The starting design was a 74-residue, three-helix minibinder, lying with its second and third helices across a largely hydrophobic face of the RNase III domain of Schizosaccharomyces pombe Dicer. Every structure and binding outcome here came from prediction, not measurement.

Target sequence: SSYIEETIGYSFKNKKLLHLAFIHPSMMSQQGIYENYQQLEFLGDAVLDYIIVQYLYKKYPNATSGELTDYKSFYVCNKSLSYIGFVLNLHKYIQHESAAMCDAIFEYQELIEAFRETASENPWFWFEIDSPKFISDTLEAMICAIFLDSG

Starting binder: MEEKKKLKEEIKKTIEEIDKEREKLIEKVESGKATSEDYIKLFLLRILKTMLKEFGGFEEYSRVIIDFAKELLK

Here is the predicted structure of the unmutated complex.
Amino acid sequence: SSYIEETIGYSFKNKKLLHLAFIHPSMMSQQGIYENYQQLEFLGDAVLDYIIVQYLYKKYPNATSGELTDYKSFYVCNKSLSYIGFVLNLHKYIQHESAAMCDAIFEYQELIEAFRETASENPWFWFEIDSPKFISDTLEAMICAIFLDSG
Amino acid sequence: MEEKKKLKEEIKKTIEEIDKEREKLIEKVESGKATSEDYIKLFLLRILKTMLKEFGGFEEYSRVIIDFAKELLK
């Protein structure tokens, strides 16, 4: 919790929002767990989109809406958000009950290490790796948690 | 080689600008004047810095991140 708040630069007034952002839907099968990060993720995605679209609109005043949508997808994609969440060790705080998720994190780590050996020769290495979407979902949920708690 | 050197210098400069803005935002936080938008900006700047450090060897991706960082710093 303290590591997370230092990493994101925000100290939560309502610590329950922080914890909720890290509860994966797989925890819903556990007794006493009735909420997860999905509602936060949904709103967080919209908050992030608003910020990105606002900056793209200013940067590309002559772009069509289709071009702006393409630019947004390039700037912010699940694969890069998952990688950043992994590098910042945020994946370690995700609460889940899934052997498949443990396997996905392990496989992701292995692929990252393999591509690092060739990274200077492959500018698109992050597109070639299957990334655990639940890590990017957590980052979007964190954005929402910050938005709600600080507002 | 000149292009790679120029990019590395631009990445370094952009990281320095990000760090400078993050320090300003942290001061706003410590003084109690930070808004929700300031906190989200602080987190986004952390993400962008990490991307530049991890993906800085990839010219096309680095330029996208640099451009976005410069817009955010305005």

On the binder's second helix, Ser36 and Tyr39 sat by target Ser150, Phe43 nestled among target Ile8, Met142, Ile143 and Ile146, and Ile47, Thr50 and Met51 gathered around target Ile84. The following loop covered target Pro123, Phe125 and Trp126, and the third helix ran past target Tyr75 to Tyr55.

Round 1 changed Glu54 to Tyr, at the end of the second helix. For this binder, the substitution hindered predicted binding. The glutamate had formed a salt bridge with target Arg116 and a hydrogen bond with target Tyr83. With tyrosine the binder could not be placed reliably, perhaps because the charge had helped to locate it.

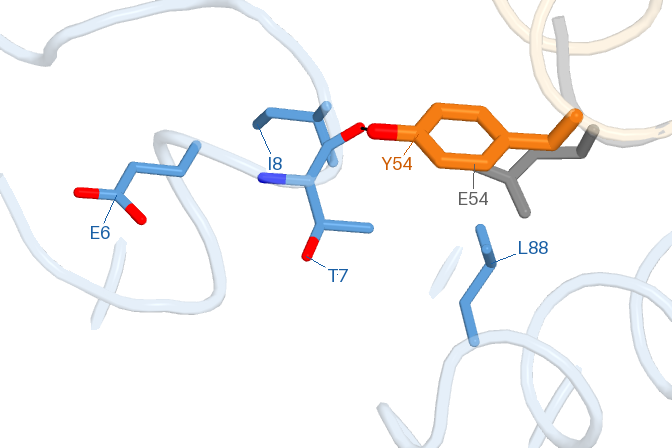
Glu54 to Tyr, with the old binder overlaid on the new pose: old side chain gray, new one orange, and target Glu6, Thr7, Ile8 and Leu88 blue. These views use one predicted model apiece and draw its polar contacts as dashes; only those that persist from model to model count as bonds in the text.

Round 2 changed Tyr39 to Arg, early in the second helix. The predicted outcome for engagement was a large improvement, and this became the running best. Arginine kept the packing against target Tyr10 and added hydrogen bonds to the backbone of target Ile146, Phe147 and Asp149. A target helix ends there, and its exposed carbonyls probably suited the positive guanidinium group.

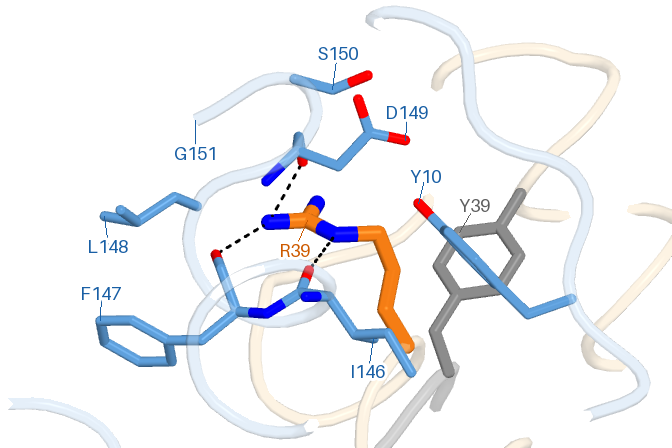
Tyr39 to Arg, with target Tyr10, Ile146, Phe147 and Asp149.

Round 3 combined Arg39 to Tyr, Phe58 to Tyr, Phe68 to Tyr and Glu71 to Trp. With these in place, modelled binding was far weaker than for the running best. Tyr58 and Tyr68 found hydrogen bonds, but Arg39's backbone bonds disappeared, as did Glu71's salt bridge to target Lys58. Given round 2, losing the arginine was a likely contributor.

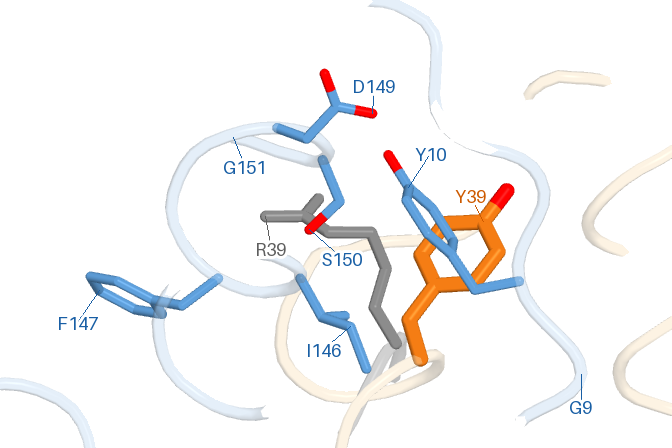
Arg39 to Tyr, with target Tyr10, Phe147 and Ser150.

Round 4 carried Arg39 to Tyr, Ile40 to Thr, Thr50 to Ile and Tyr61 to Phe. The variant was a drop, predicted to bind far worse, with no dependable placement. It removed the arginine again and put a hydroxyl where Ile40 had touched target Ile51, Ile143, Ile146 and Phe147. The individual effects could not be separated.

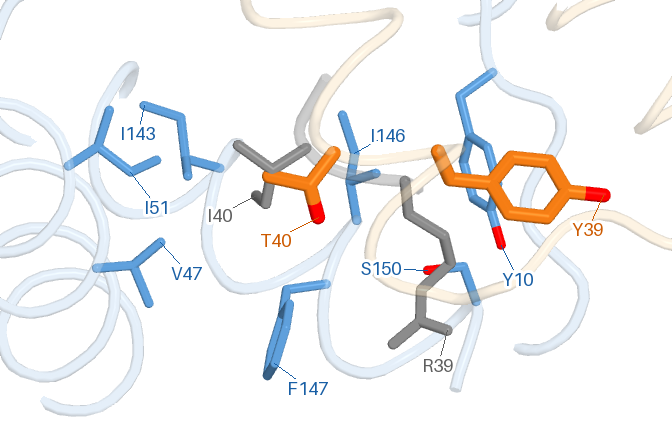
Arg39 to Tyr and Ile40 to Thr, with target Tyr10, Ile143 and Phe147.

Round 5 logged Thr50 to Leu. Predicted affinity worsened greatly. The threonine, on the second helix, had rested against target Leu88, while the leucine variant found no settled position. There may have been too little room for the longer side chain.

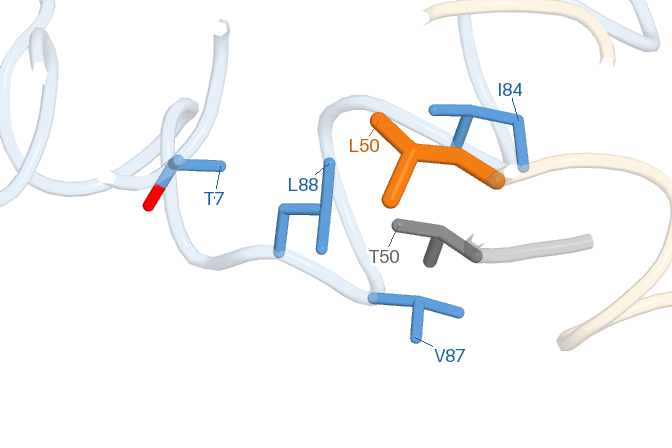
Thr50 to Leu, with target Ile84, Val87 and Leu88.

Round 6 made Ile40 to Val, Phe43 to Leu, Arg46 to Lys and Phe68 to Leu. For this binder, the set was predicted to be binding-neutral, and it was not kept. Leu43 no longer reached target Leu88 or Leu139, and Lys46 lacked the arginine's hydrogen bond to the target Thr7 backbone. Much of the hydrophobic packing survived, however, and new contacts, such as binder Leu44 on target Ile143, may have compensated.

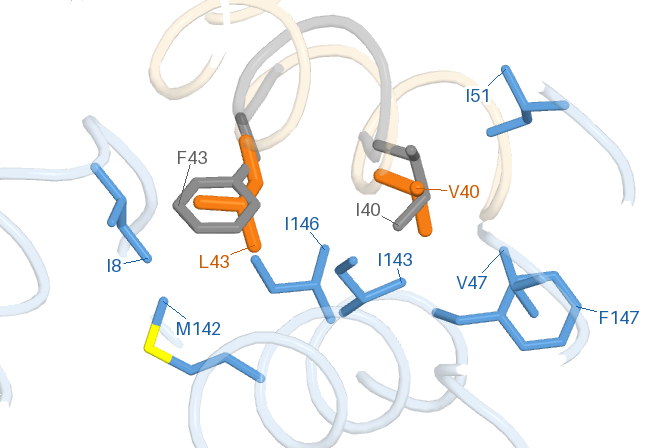
Phe43 to Leu and Ile40 to Val, with target Ile8, Met142, Ile143 and Phe147.

Round 7 brought Val29 to Ile, Arg46 to Leu, Arg63 to Lys and Phe68 to Leu. The computed outcome was probably a loss, so the running best stood. Leu46 traded a hydrogen bond for packing on target Thr7, Ile8 and Leu88, and Leu68 exchanged target Ile52 for Tyr75. Binder Ile40 also slipped off target Ile143 and Ile146, but no single cause stood out.

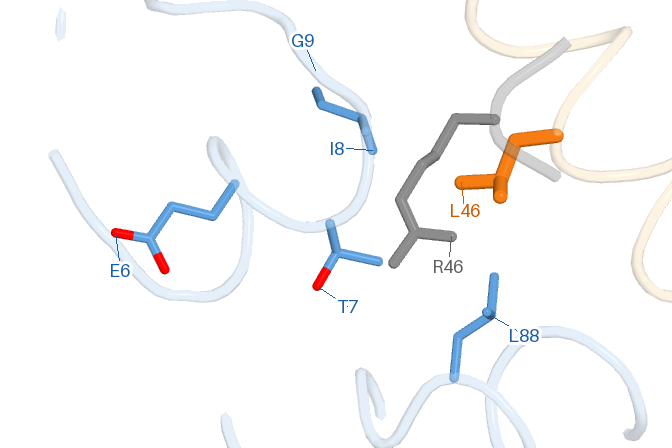
Arg46 to Leu, with target Thr7, Ile8 and Leu88.

Round 8 paired Ile40 to Val with Glu71 to Asp. With both in place, predicted binding was stronger than for the running best, and both were carried forward. Val40 kept target Ile143 and Phe147, left Ile51 and Ile146, and picked up Val47. Asp71, on the third helix, preserved the packing on target Tyr55 and the salt bridge to target Lys58. The shorter side chains may have fitted more snugly, though the contacts did not show which mattered.

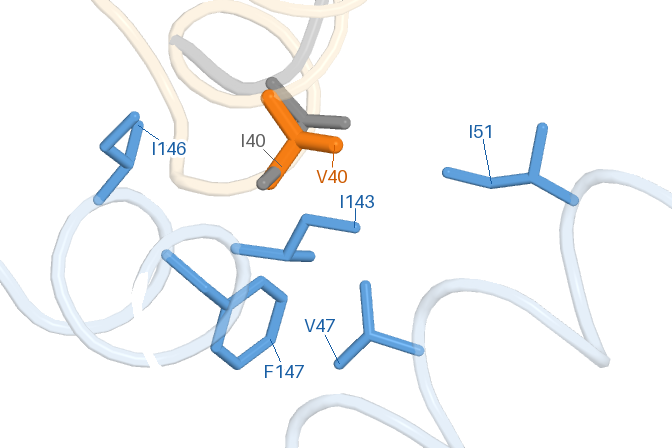
Ile40 to Val, with target Val47, Ile143 and Phe147.

Round 9 carried Ser36 to Phe, Arg39 to Trp, Glu54 to Asn and Phe55 to Val. This variant was dropped, being expected to bind far worse. Its position on the target was uncertain. It replaced polar anchors at both ends of the second helix and removed the ring lying against target Tyr83, Phe125 and Trp126, any of which could have mattered.

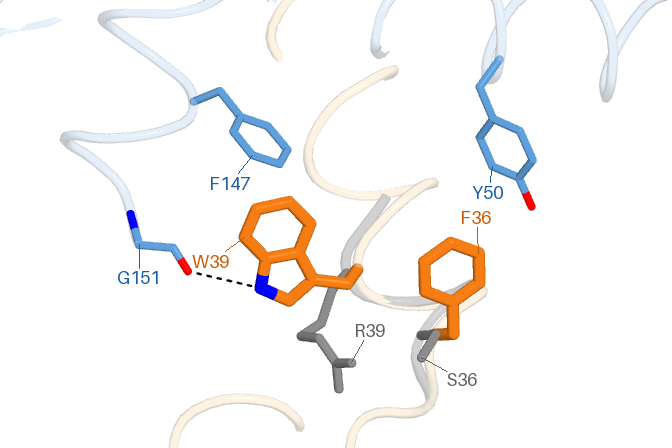
Arg39 to Trp and Ser36 to Phe, with the old binder overlaid on the new pose and target Tyr50, Phe147 and Gly151.

Round 10 logged Met51 to Leu. Computed affinity worsened sharply. The methionine had lain against target Tyr83 and Ile84, and no trustworthy arrangement emerged without it. As both side chains are hydrophobic, the difference was plausibly one of shape, with methionine's flexible chain fitting where a branched one did not.

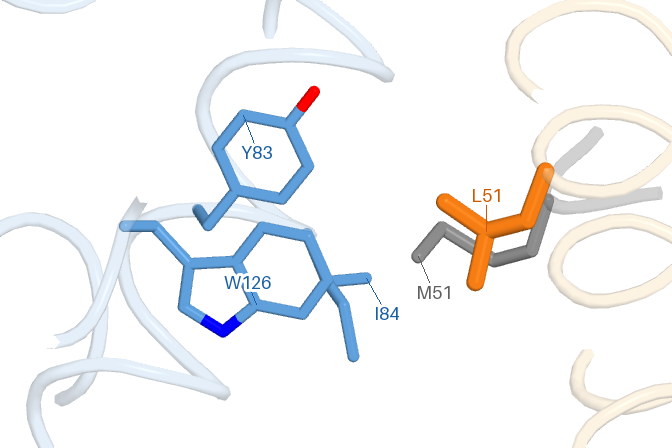
Met51 to Leu, with target Tyr83, Ile84 and Trp126.

Round 11 changed Leu44 to Tyr, midway along the second helix. For this binder, it severely hindered predicted binding. The leucine had met target Ile51, whereas the tyrosine variant could not be docked with confidence. A bulky ring with a polar tip was presumably hard to accommodate on that aliphatic surface.

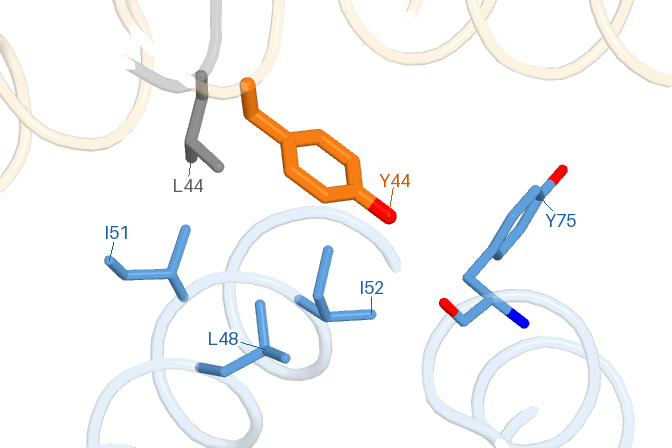
Leu44 to Tyr, with target Leu48, Ile51, Ile52 and Tyr75.

Round 12 changed Phe58 to Val, in the loop before the third helix. The outcome for modelled engagement was essentially no change, and it was not adopted. Valine touched target Pro123 just as phenylalanine had, suggesting that the ring contributed little.

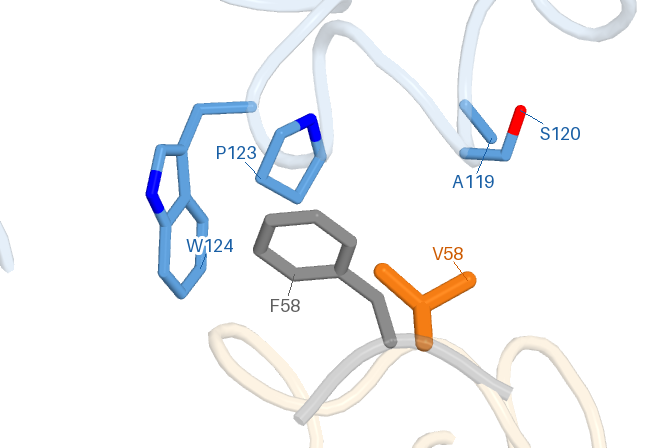
Phe58 to Val, with target Ala119, Pro123 and Trp124.

Round 13 combined Phe58 to Ala, Tyr61 to Phe, Val64 to Ala and Phe68 to Leu. With these in place, predicted binding was slightly stronger, giving a new running best. Position 58 moved from target Pro123 to Trp124 and Trp126, Phe61 and Ala64 each added target Phe74, and Leu68 added target Tyr75. Together, the smaller side chains may have let the loop and third helix settle against this aromatic patch.

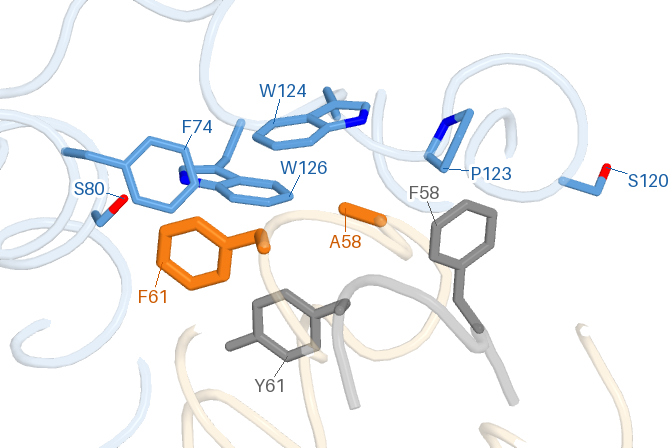
Tyr61 to Phe and Phe58 to Ala, with target Phe74, Pro123, Trp124 and Trp126.

Round 14 carried Glu27 to Lys, Arg46 to Lys, Gly57 to Phe and Ala58 to Pro. The variant was a drop, modelled as binding worse. Position 27 stayed off the interface, and Lys46 lost the hydrogen bond to target Thr7. Phe57 reached target Tyr83 and Trp126, but Pro58 left the target's tryptophans for Pro123. Removing a glycine and adding a proline may have constrained the loop unfavorably.

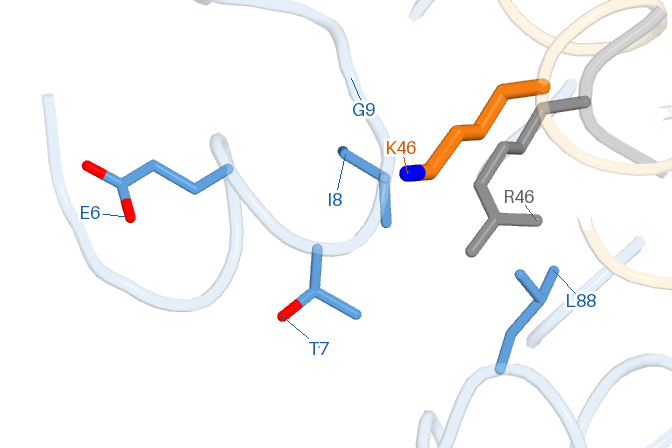
Arg46 to Lys, with target Thr7, Ile8 and Leu88.

Round 15 logged Phe43 to Leu on its own. Predicted affinity worsened greatly. Leucine retained most of the hydrophobic pocket but fell short of target Leu139, which binder Ile47 also lost. Underfilling was a possible reason, yet the same substitution had lost Leu139 within the neutral set of round 6, so its cost apparently depended on the surrounding sequence.

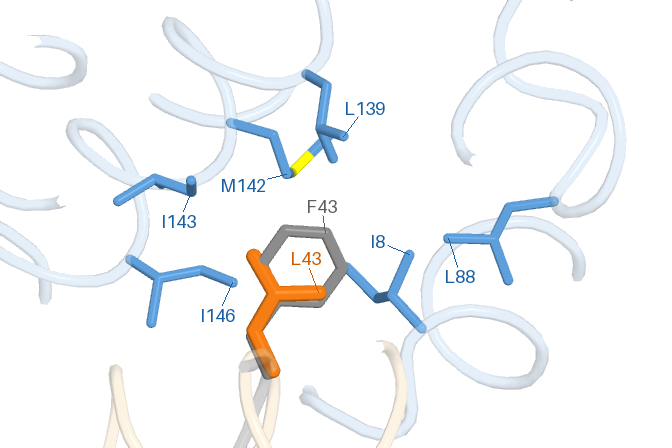
Phe43 to Leu, with target Ile8, Leu139, Met142, Ile143 and Ile146.

Round 16 made Ile26 to Lys and Val29 to Ile, both on the first helix. For this binder, the pair hindered computed binding. Position 26 still only grazed target Gly9, and position 29 still leaned on target Tyr10, so the local contacts did not explain the loss. Farther away, binder Thr50 came off target Ile84 and Val87.

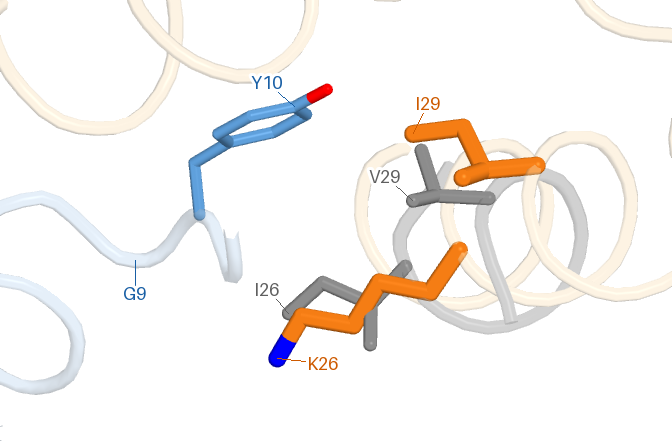
Val29 to Ile and Ile26 to Lys, with target Gly9 and Tyr10.

Round 17 paired Arg46 to Met with Phe61 to Tyr. The predicted outcome for engagement was no real change, and the running best stayed. Tyr61 gained hydrogen bonds to target Ser80 and the target Phe74 backbone, while Met46 gave up the bond to target Thr7 and packed against target Ile8 and Leu88. Gains and losses may have cancelled.

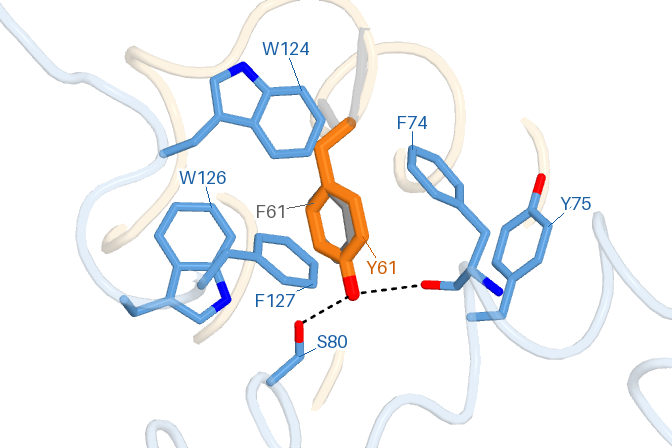
Phe61 to Tyr, with target Phe74, Ser80, Trp124 and Trp126.

Round 18 changed Glu37 to Leu, near the start of the second helix. With it in place, expected binding was far weaker than for the running best. The glutamate had made no lasting contact, and leucine added packing on target Tyr50 and Phe147. However, binder Arg39 lost its bond to the target Ile146 backbone and came close to the like-charged target Lys13. The new contact may have pulled that anchor out of position.

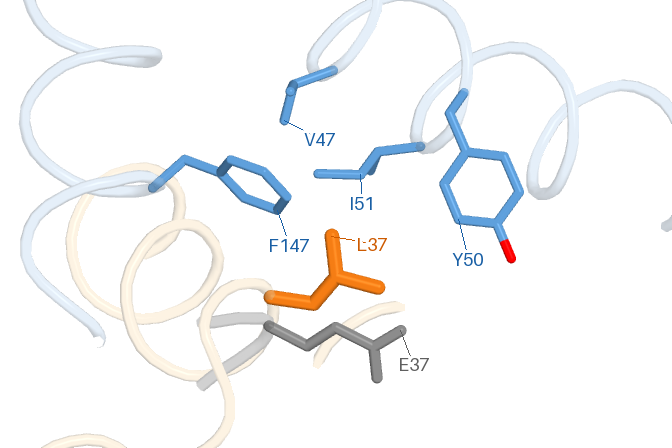
Glu37 to Leu, with target Tyr50 and Phe147.

Round 19 carried Arg46 to Leu alone. The variant showed neither gain nor loss in predicted binding and was set aside. Leucine lay against target Thr7 and Leu88, and this packing seemed to make up for the arginine's hydrogen bond to the Thr7 backbone.

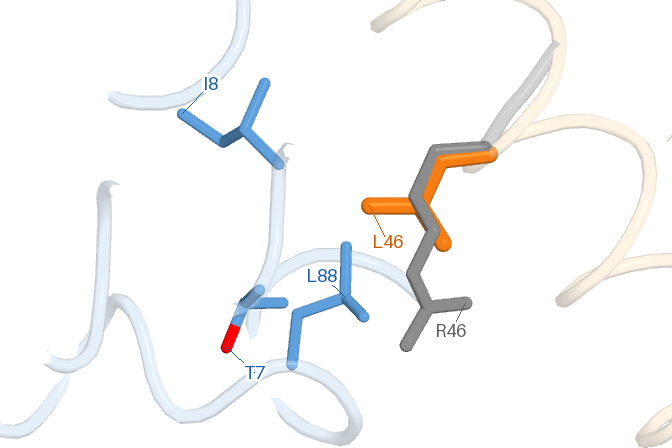
Arg46 to Leu, with target Thr7, Ile8 and Leu88.

The best design overall came from round 13. It carried Tyr39 to Arg, Ile40 to Val, Phe58 to Ala, Tyr61 to Phe, Val64 to Ala, Phe68 to Leu and Glu71 to Asp. Its interface was confidently modelled, and it was predicted to bind far better than the start.

Final binder: MEEKKKLKEEIKKTIEEIDKEREKLIEKVESGKATSEDRVKLFLLRILKTMLKEFGGAEEFSRAIIDLAKDLLK

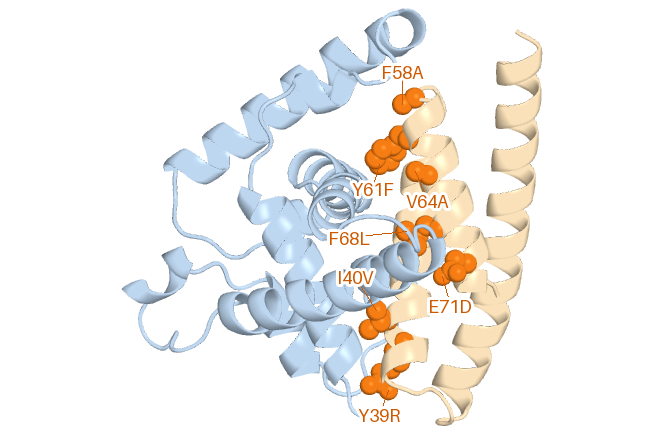
The final complex, with the target pale blue, the binder pale orange and side chains that differ from the start as orange spheres.

The predictions favored a binder whose second helix had a closely fitted hydrophobic middle and a polar anchor at each end. The clearest gain was Arg39, bonding to the target backbone at Ile146, Phe147 and Asp149, while at the other end Glu54 paired with target Arg116. Between them, the preferred binder residues were aromatic Phe43 in the pocket by target Leu139, aliphatic Leu44, small Thr50 and flexible Met51.

Smaller side chains were favored in groups: Val40 with an Asp71 that still paired with target Lys58 and, slightly, Ala58, Phe61, Ala64 and Leu68 against the target's aromatic residues. Binder position 46 accepted arginine or leucine, and position 58 needed no ring. The predictions argued against replacing either anchor, enlarging positions 44 or 50, or putting leucine at 37, 51 or, in the final background, 43. Added hydrophobic contact did not by itself bring stronger predicted binding.